# Mutations in a nanobody against an RloB family protein

The target is the RloB family protein from *Thermophilibacter mediterraneus*, possibly one domain of it: MARSSLRRRAARRSPGRVVAFVSEGTVTEPEYVERVRLMRGVPSGALRYVRAGKSNPLGLVRAAVRERCENARAARSGSQPLVDEWWVLFDTEGAVHPQAGIGEAIALARKEGIRVAMSDPCFEYWLLLHYRYTTREYGSAEEVIRDLREFMPSYSRDNKRPVGPGLADRLDAALRNAGRVRDRNRRDGTTSPMTDVDLFVRSALGLPPGD

The starting nanobody, with residues numbered sequentially along the chain: EVQLLESGGGLVQAGDSLRLSCAASGRTLFIDAIGWFRQAPGKEREFVAAIYWYDGNTYYADSVKGRFTISRDNAKNTVYLQMNSLKPEDTAIYYCAAIPFGYEGPLSDEDGYVYWGQGTQVTVSS

This is the structural model for those sequences.
């Protein structure tokens, strides 16, 4: 992860600031982001989804690096605005037996200044936090999705549209819940479940840091 | 969970070198950075050096810059602190510590570190 280590900044919506992201899913994550973008009035050109064609973490980071290079060239020619921050969103697929390549992906992302929003076990844990605070340790994405169906009954592997009651209206609750999970993990020395998608959302929408 | 175990401390003379090890075990996937802190008798614990777990970027306190080198071995889940040109003022208990993902502050801030080892004594005689 590219660190903001030298100086912590209050996240503020800067005029003309552009954030881009690459995600493991091609439906759930971009549709979710679009819904919250619209609710917060963020211009469509300020938040760019990039399709990777691959779902593994290292492939996603490689795609982000390639697209950043192409964006830099396009920005010099004036055909695109320069993207200010690049994010990659991926899942661990479970803390006990995480998917391969996560370490390599994180190393490349940090070397290249690409930010990472990791979720354990999956992005759907972030979605679930919109509706409830939970620190249940999940063995798999399927367990999270099962709980999520209480609020998104049609959500499944065959229907990944994040359609649920008041989802975008619950953004502040999700941000608080993710912070509570992070605080619990830090306080108790636990590692799972976790998500850093709240950090991505705050940056992408120009929201202040949670604490 | 994450566990850290320091080793390599001991008694040496001024000018000597010593290498500390911090072995990480458990759910090390979630470690963002490893740091070394030290506490001399009667003093507050202070930052020494840190390294990002995955990319290997390093940071040093001014008092050790040029003399100490932090490094890592991915295959062994271990971070090393190579301490050269040791001085009596380097005498302290040395602790390794780890930052989990989600922390956005400086690596020198003790409050970012969640997991701590028990410490290893380094004594530098004049």
């Amino acid at each position: 992860m590219a660190r903001s280590s030298l100086r912590r900044r209050a996240a503020r919506r800067s005029p003309g600031r552009v954030v881009a992201f690459v995600s493991e899913g091609t439906v759930t994550e971009p549709e979710y982001v679009e819904r919250v973008r619209l609710m917060r009035g963020v211009p469509s050109g300020a938040l760019r989804y990039v399709r990777a064609g691959k779902s593994n973490p290292l492939g996603l980071v490689r795609a982000a690096v390639r697209e950043r290079c192409e964006n830099a060239r396009a920005a010099r020619s004036g055909s695109q605005p320069l993207v200010d921050e690049w994010w990659v969103l991926f899942d661990t697929e479970g803390a006990v037996h995480p998917q391969a390549g996560i370490g390599e992906a994180i190393a490349l992302a940090r070397k290249e200044g690409i930010r990472v929003a990791m979720s354990d076990p999956c992005f759907e844990y972030w979605l679930l936090l919109h509706y409830r605070y939970t620190t249940r340790e999940y063995g798999s994405a399927e367990e999270v999705i099962r709980d999520l169906r209480e609020f998104m009954p049609s959500y499944s592997r065959d229907n990944k549209r994040p359609v649920g009651p008041g989802l975008a209206d619950r953004l502040d609750a999700a941000l608080r819940n993710a912070g509570r999970v992070r605080d619990r993990n830090r306080r108790d020395g636990t590692t799972s479940p976790m998500t850093d998608v709240d950090l991505f959302v705050r940056s992408a929408l120009g929201l202040p840091p949670g604490d | 969970e994450v566990q850290l175990l320091e080793s390599g401390g001991g008694l040496v003379q001024a000018g000597d070198s010593l290498r500390l090890s911090c072995a990480a075990s458990g759910r090390t996937l979630f470690i963002d950075a490893i740091g070394w802190f030290r506490q001399a008798p009667g003093k507050e614990r202070e930052f020494v050096a840190a390294i990002y777990w995955y990319d290997g970027n390093t940071y040093y306190a001014d008092s050790v810059k040029g003399r100490f080198t932090i490094s890592r071995d991915n295959a062994k889940n271990t971070v090393y602190l190579q301490m050269n040109s040791l001085k009596p003022e380097d005498t302290a208990i040395y602790y390794c510590a780890a930052i989990p993902f989600g922390y956005e502050g400086p690596l020198s801030d003790e409050d970012g570190y969640v997991y701590w080892g028990q410490g290893t004594q380094v004594t530098v005689s004049s």

Every structure and every ranking here is a computed prediction, with no laboratory evidence behind it.

## Phe101Tyr + Ser108Thr

Both mutations lie in CDR3. Phe101 packs on the target's Ile106 and Met118, while Ser108 has no steady target contact. What happens when Phe101 becomes Tyr and Ser108 becomes Thr?

The pair is predicted to be advantageous, and this mutant becomes the incumbent. Tyr101 keeps both of Phe101's contacts and adds the target's Met194; Thr108 still touches nothing steadily. Tyr retains the aromatic ring, which probably preserves the packing, but the gain cannot be divided between the mutations.

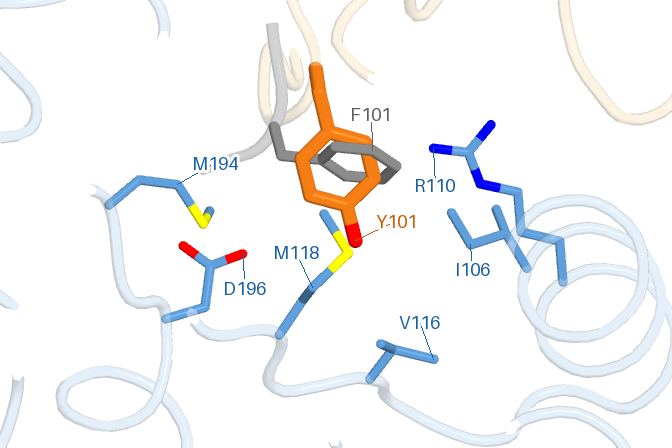
Phe101 (gray) and its replacement Tyr101 (orange), with target residues including Ile106, Met118 and Met194 in blue. Only one of the repeated predictions is pictured each time, with dashes for its possible hydrogen bonds; some don't hold up in repeat predictions, and the text doesn't count them.

## Phe30Val + Gly112Pro

In CDR1, Phe30 packs on the target's Ala95, Met118, Asp120, Thr191 and Met194. Gly112, in CDR3, has only a marginal contact with the target's Arg186. Can the incumbent accept Val and Pro at these positions?

The double mutant ranks far lower, so the incumbent stays. Neither new residue is placed reliably by the model, and Phe30's contacts disappear. Val is much smaller than Phe and may fill the site poorly, but this mutant cannot show how much of the damage comes from Pro112.

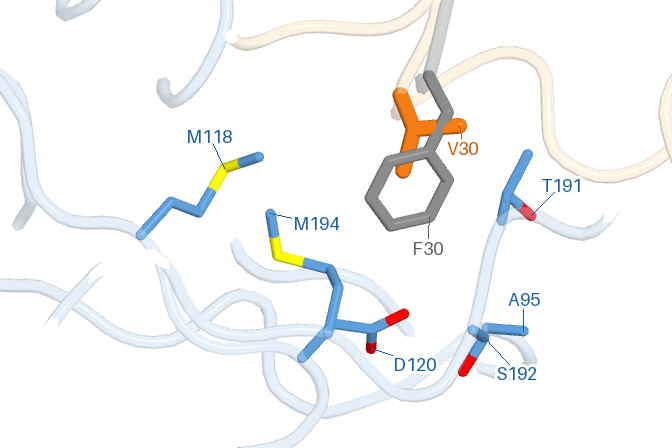
Phe30Val, with target residues including Met118, Thr191 and Met194.

## Phe30Ser

What if Phe30 alone is changed, to a small polar Ser?

Predicted binding is greatly reduced, and Phe30 is retained. Ser30 has no dependable position in the model, and the packing on the target's Ala95, Met118, Asp120, Thr191 and Met194 goes with the ring. The likely reason is that Ser is too small and polar to replace it.

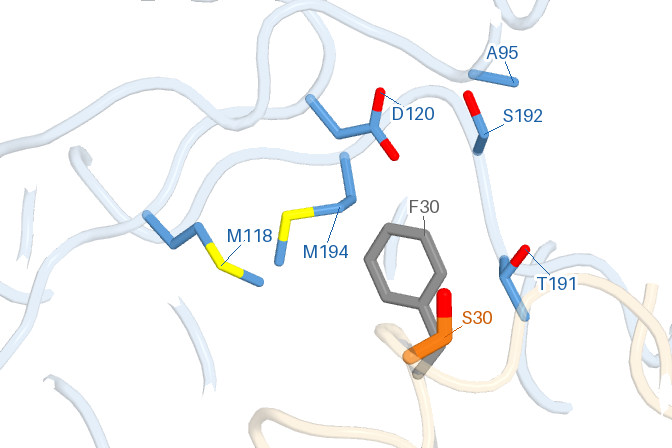
Phe30Ser, with target residues including Ala95, Met118 and Met194.

## Phe30Trp

Would a larger aromatic side chain serve at position 30?

Trp30 is predicted to weaken binding, though less severely than Ser30, and the incumbent stands. It still packs on the target's Met118, Asp120, Thr191 and Met194, exchanging Ala95 for Thr92. Elsewhere, Leu29 loses Thr92, Tyr54 loses Ile106 and Val114 loses Arg186. The bulk of Trp may disturb these neighbors.

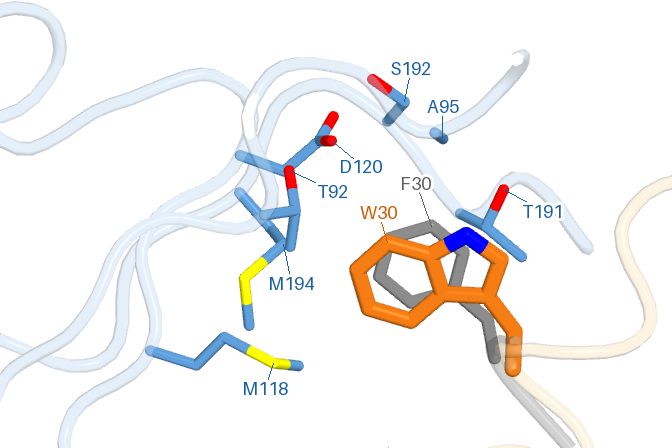
Phe30Trp, with target residues including Thr92, Met118 and Met194.

## Leu29Ile

Next to Phe30 in CDR1, Leu29 packs on the target's Thr92, Pro98 and Ile102. Does it matter if Leu becomes Ile, a greasy side chain of the same size but different shape?

Hardly: the mutation is predicted to be tolerated, with binding essentially unchanged, and the incumbent keeps Leu29. Ile29 holds Thr92 and Pro98 and trades Ile102 for Ala95. Similar size and greasiness probably explain the result.

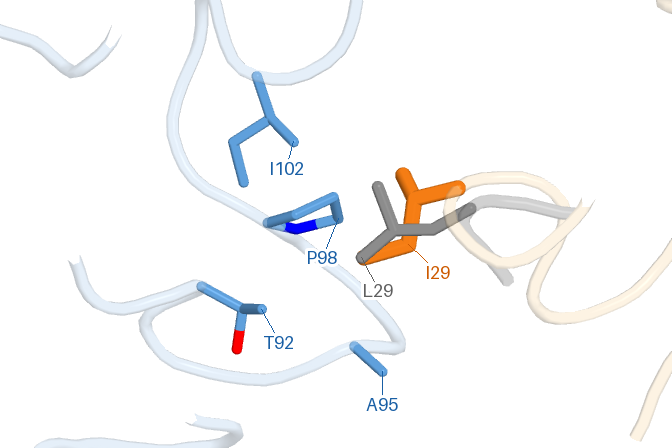
Leu29Ile, with the target's Thr92, Ala95, Pro98 and Ile102.

## Tyr115Lys

Late in CDR3, Tyr115 packs on the target's Gly189, and its side chain hydrogen-bonds to that residue's backbone. Can Lys do the same work?

This mutant ranks lower, and Tyr115 stays. Lys115 still packs on Gly189 but loses the hydrogen bond. Asp111 also loses its backbone hydrogen bond to the target's Arg186, while the binder's Arg27 swaps a salt bridge with Glu137 for one with Asp120. Loss of the Tyr hydrogen bond is a plausible cause.

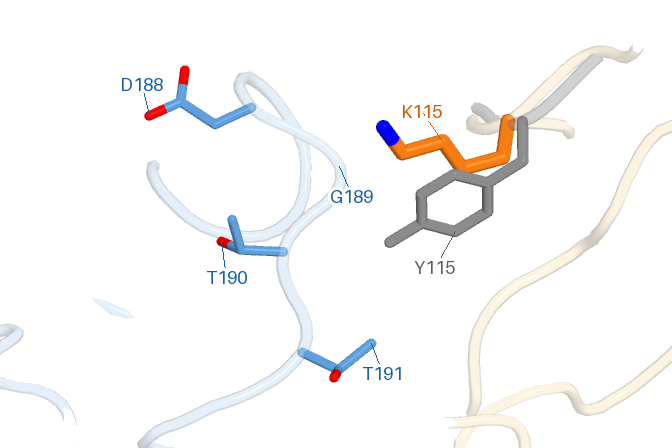
Tyr115Lys, with target residues including Gly189 and Thr190.

## Phe30Arg

How does position 30 respond to a long, positively charged side chain?

Badly: Arg30 is predicted to be severely damaging, and the incumbent is unchanged. The model gives it no dependable position, and all of Phe30's packing is lost. Although the target's Asp120 is nearby, no salt bridge appears. A charged group probably suits the greasy surface of Met118 and Met194 poorly.

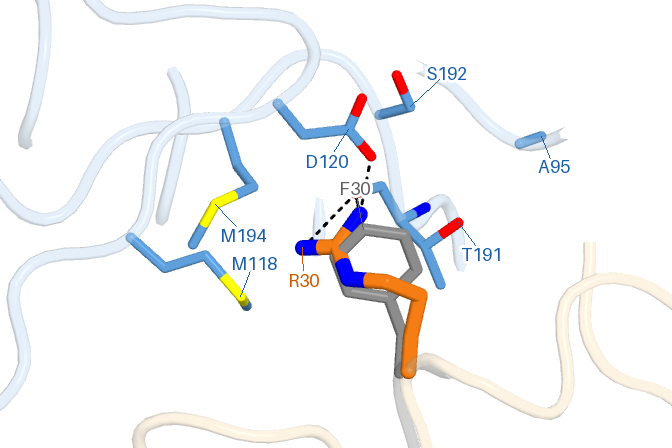
Phe30Arg, with target residues including Met118, Asp120 and Met194.

## Asp111Trp

Asp111, in CDR3, meets the target through a backbone hydrogen bond to Arg186. If the side chain is not making that contact, is it free to become Trp?

Not according to the prediction: the mutant ranks lower and is set aside. Yet the backbone hydrogen bond survives, and the binder's Tyr52 and Asp55 even gain contacts with the target's Arg110. The contacts do not explain the loss.

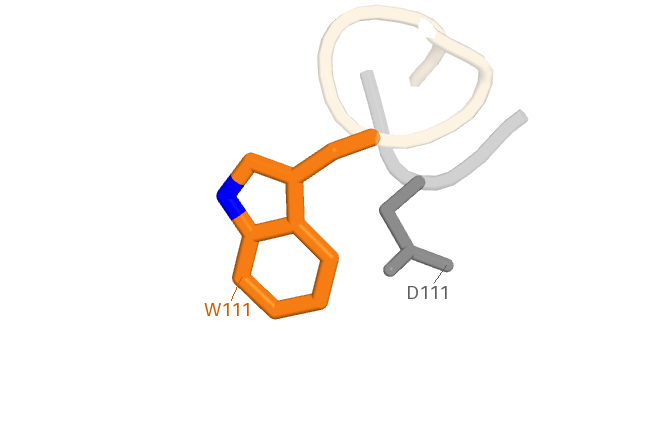
Asp111Trp, with no target residue close enough to be drawn.

## Tyr101Glu

Tyr101 now packs on the target's Ile106, Met118 and Met194. What does a negative charge do there?

It is predicted to weaken binding drastically, so Tyr101 remains. Glu101 has no reliable position, and the ring's packing is gone. A charged side chain without a ring is probably a poor partner for these greasy residues.

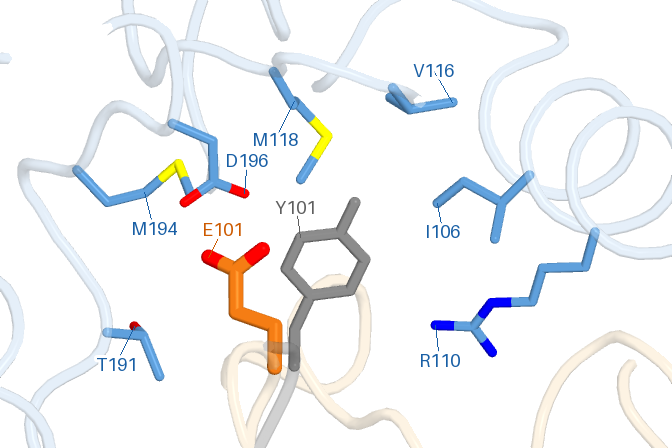
Tyr101Glu, laid onto the earlier design's pose, with target residues including Ile106, Met118 and Met194.

## Asp32Tyr + Tyr101Asp

Asp32, in CDR1, forms a salt bridge with the target's Arg110. What if it becomes Tyr while Tyr101 becomes Asp?

Predicted binding is sharply reduced, and neither mutation is kept. The model places neither new residue reliably; both the salt bridge and the packing of Tyr101 vanish. Tyr101Glu, damaging by itself, makes an acid at 101 a likely contributor, but the share due to Asp32Tyr is unknown.

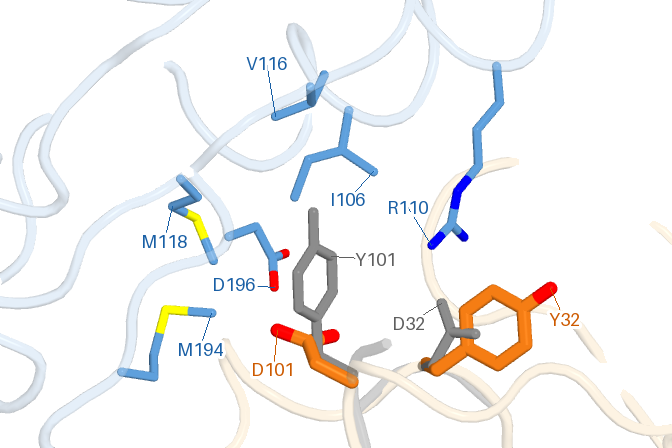
Tyr101Asp and Asp32Tyr, laid onto the earlier design's pose, with target residues including Ile106, Arg110 and Met118.

## Leu29Ser

Ile is tolerated at position 29. Is Ser?

No, Ser29 is predicted to be damaging, and the incumbent keeps Leu. Ser29 makes no steady contact with the target, giving up Thr92, Pro98 and Ile102. Nearby contacts rearrange too, with Tyr54 exchanging the target's Ile106 for Glu104. The small, polar side chain probably cannot replace Leu's greasy packing.

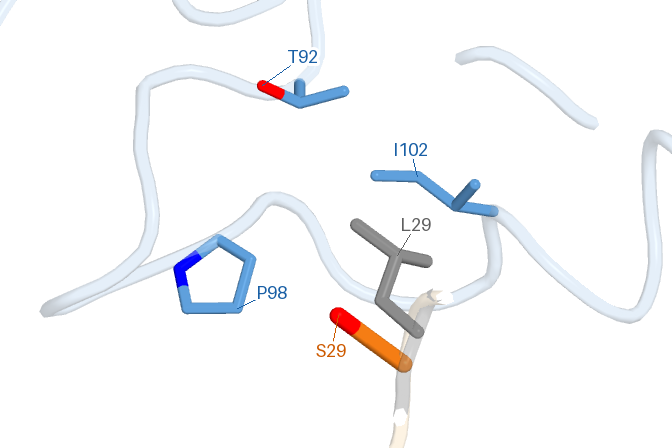
Leu29Ser, with the target's Thr92, Pro98 and Ile102.

## Tyr52Arg

Tyr52, in CDR2, has only a fleeting contact with the target's Arg110. What follows from placing another Arg beside it?

The mutation is predicted to strengthen binding, and Arg52 enters the incumbent. This is surprising, since like charges now sit close together. Elsewhere, the binder's Arg27 gains packing on Ala95 and a hydrogen bond to Thr191, and Tyr54 gains Ala107, while Leu29 loses Pro98. Those gains may help, but nothing Arg52 itself touches accounts for the result.

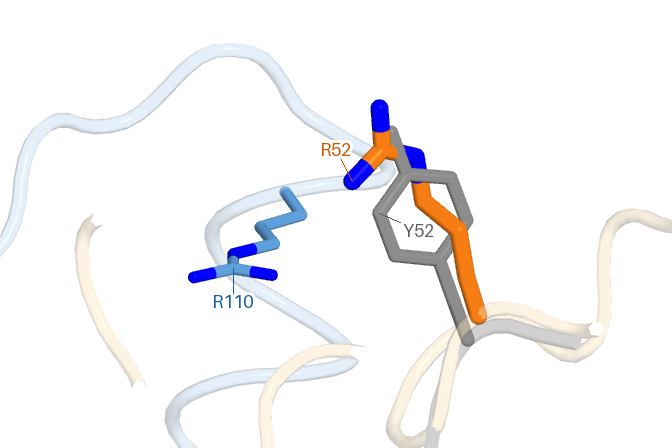
Tyr52Arg, with the target's Arg110.

## Gly56Asp

Gly56, also in CDR2, has no steady target contact. Can Asp there make any difference?

Predicted binding is improved, and Asp56 joins Arg52 in the incumbent. Asp56 itself still makes no steady contact. Instead, Leu29 regains the target's Pro98 and Tyr54 packs on Arg110. Any benefit seems to be indirect, and the contacts do not show how it arises.

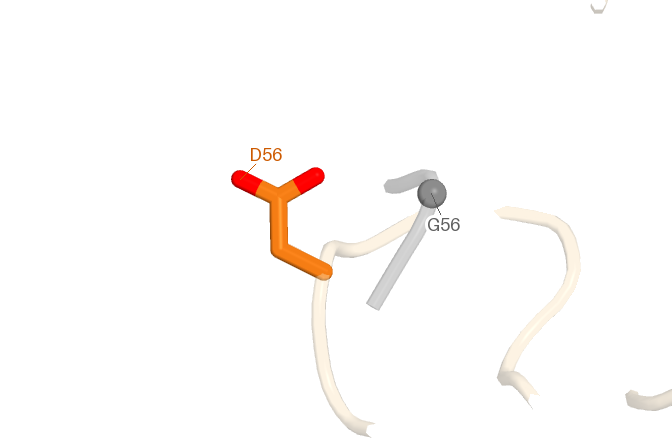
Gly56Asp, with no target residue close enough to be drawn.

## Leu29Phe

Leu29 currently packs on the target's Pro98 and Ile102. Would a bigger, aromatic side chain do better?

Phe29 ranks far lower, leaving Leu29 in place. It reaches Thr92 and keeps Ile102 but gives up Pro98. Around it, Arg27 loses packing on Thr191, Phe30 loses Asp120 and Tyr54 loses Arg110. The ring is probably too bulky for this spot.

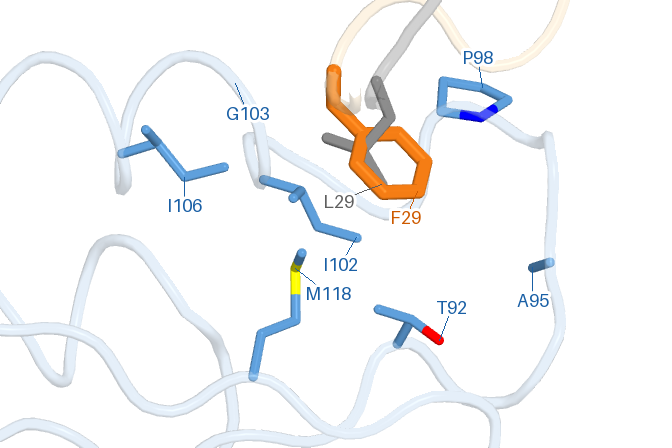
Leu29Phe, with target residues including Thr92, Pro98 and Ile102.

## Tyr54Met + Tyr101Arg

Tyr54, in CDR2, packs on the target's Gly103, Ile106, Ala107 and Arg110. How does the incumbent fare with Met there and Arg in place of Tyr101?

The combination is predicted to be highly damaging, and both Tyr residues stay. Met54 keeps only Gly103 and Ala107. Arg101 gains a salt bridge with the target's Asp196 but sits near the like-charged Arg110 and loses Ile106 and Met194. Lost aromatic packing may outweigh the new salt bridge, though the two mutations' effects cannot be separated.

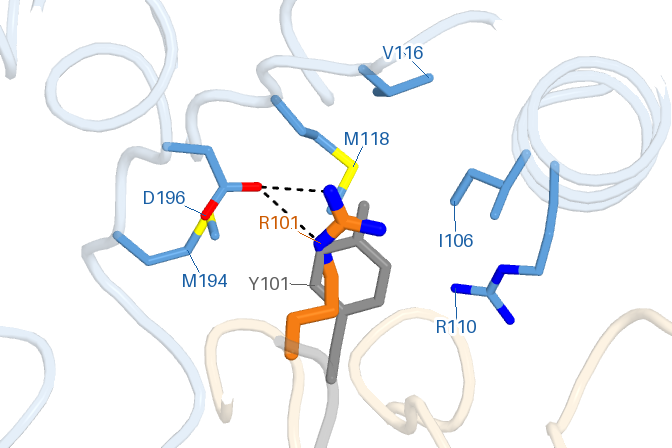
Tyr101Arg, with target residues including Arg110, Met118 and Asp196.

## Arg52Lys

Does it matter which positive side chain occupies position 52?

Lys52 ranks higher than Arg52 and is carried forward. It too lies near the target's Arg110, so the like charges remain. Thr28 and Leu29 gain backbone-to-backbone hydrogen bonds with the target's Val96, and Tyr54 packs on Pro98. These may contribute, but how Lys52 would bring them about is unclear.

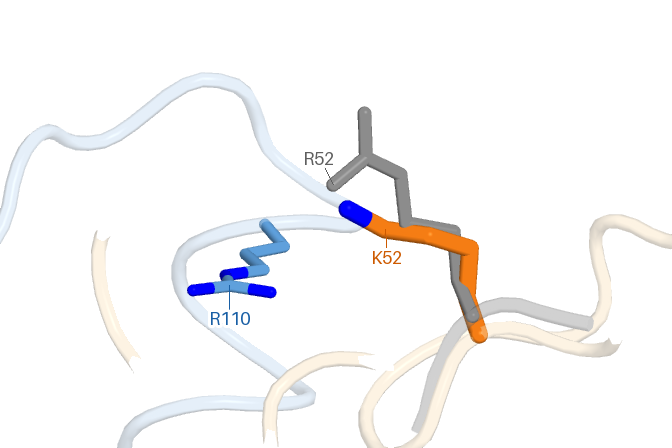
Arg52Lys, with the target's Arg110.

## Arg27Trp

In CDR1, Arg27 packs on the target's Val96 and Thr191, hydrogen-bonds to Thr191 and forms a salt bridge with Asp120. Can the broad ring system of Trp compensate for losing that charge?

It is predicted to be strongly damaging, and Arg27 is retained. Trp27 packs on Ala95, Val96, Thr191 and Ser192, but the salt bridge and hydrogen bond disappear, as do the backbone hydrogen bonds from Thr28 and Leu29 to Val96. The lost charge pairing is a likely reason.

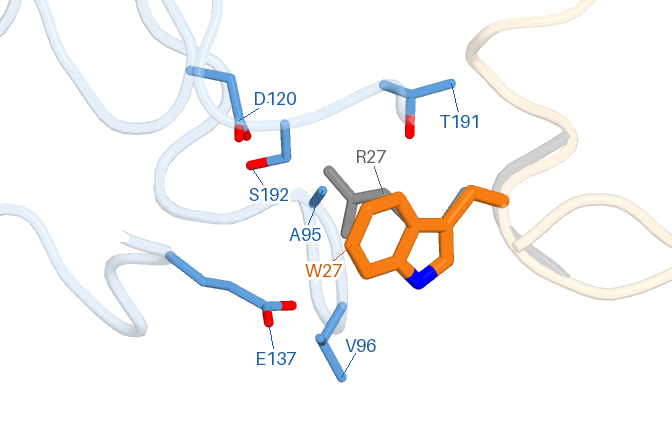
Arg27Trp, with target residues including Val96, Asp120 and Thr191.

## The resulting design

The best design is the last incumbent, which carries Tyr52Lys, Gly56Asp, Phe101Tyr and Ser108Thr relative to the start. It ranks far higher than the starting nanobody: EVQLLESGGGLVQAGDSLRLSCAASGRTLFIDAIGWFRQAPGKEREFVAAIKWYDDNTYYADSVKGRFTISRDNAKNTVYLQMNSLKPEDTAIYYCAAIPYGYEGPLTDEDGYVYWGQGTQVTVSS

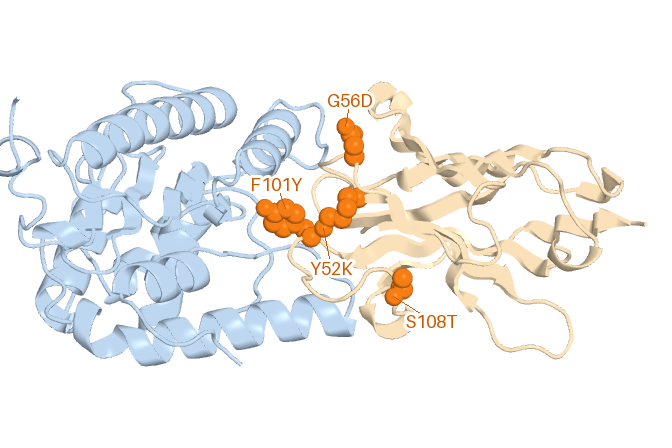
The whole final complex, with the target in pale blue, the binder in pale orange and the side chains that differ from the start as orange spheres.

## What this target wants from a binder

The predictions favor a greasy, aromatic core. Position 30 wants Phe: Trp is worse, and Ser and Arg are far worse. Position 101 wants an aromatic ring over the target's Ile106, Met118 and Met194. Glu is clearly unfavorable there, and Asp and Arg fail in combinations that leave their own effects unresolved. Position 29 wants a medium-sized greasy side chain, Leu or Ile, rather than small, polar Ser or bulky Phe.

Around that core, polar partners matter. Arg27 pairs with the target's Asp120, and Trp is a poor substitute. Tyr115 is preferred over Lys, plausibly for its hydrogen bond to Gly189. Asp32 pairs with Arg110 and Tyr54 packs beside it; both look worth keeping, though neither was changed alone.

Contacts are not the whole story. Lys52 and Asp56 are favored without an evident direct reason, and Trp111 is disfavored although its backbone hydrogen bond survives. The safest reading is to protect the aromatic core and its charged partners, avoid charge or excess bulk within the core, and treat the edges as places where prediction may depart from simple contact logic.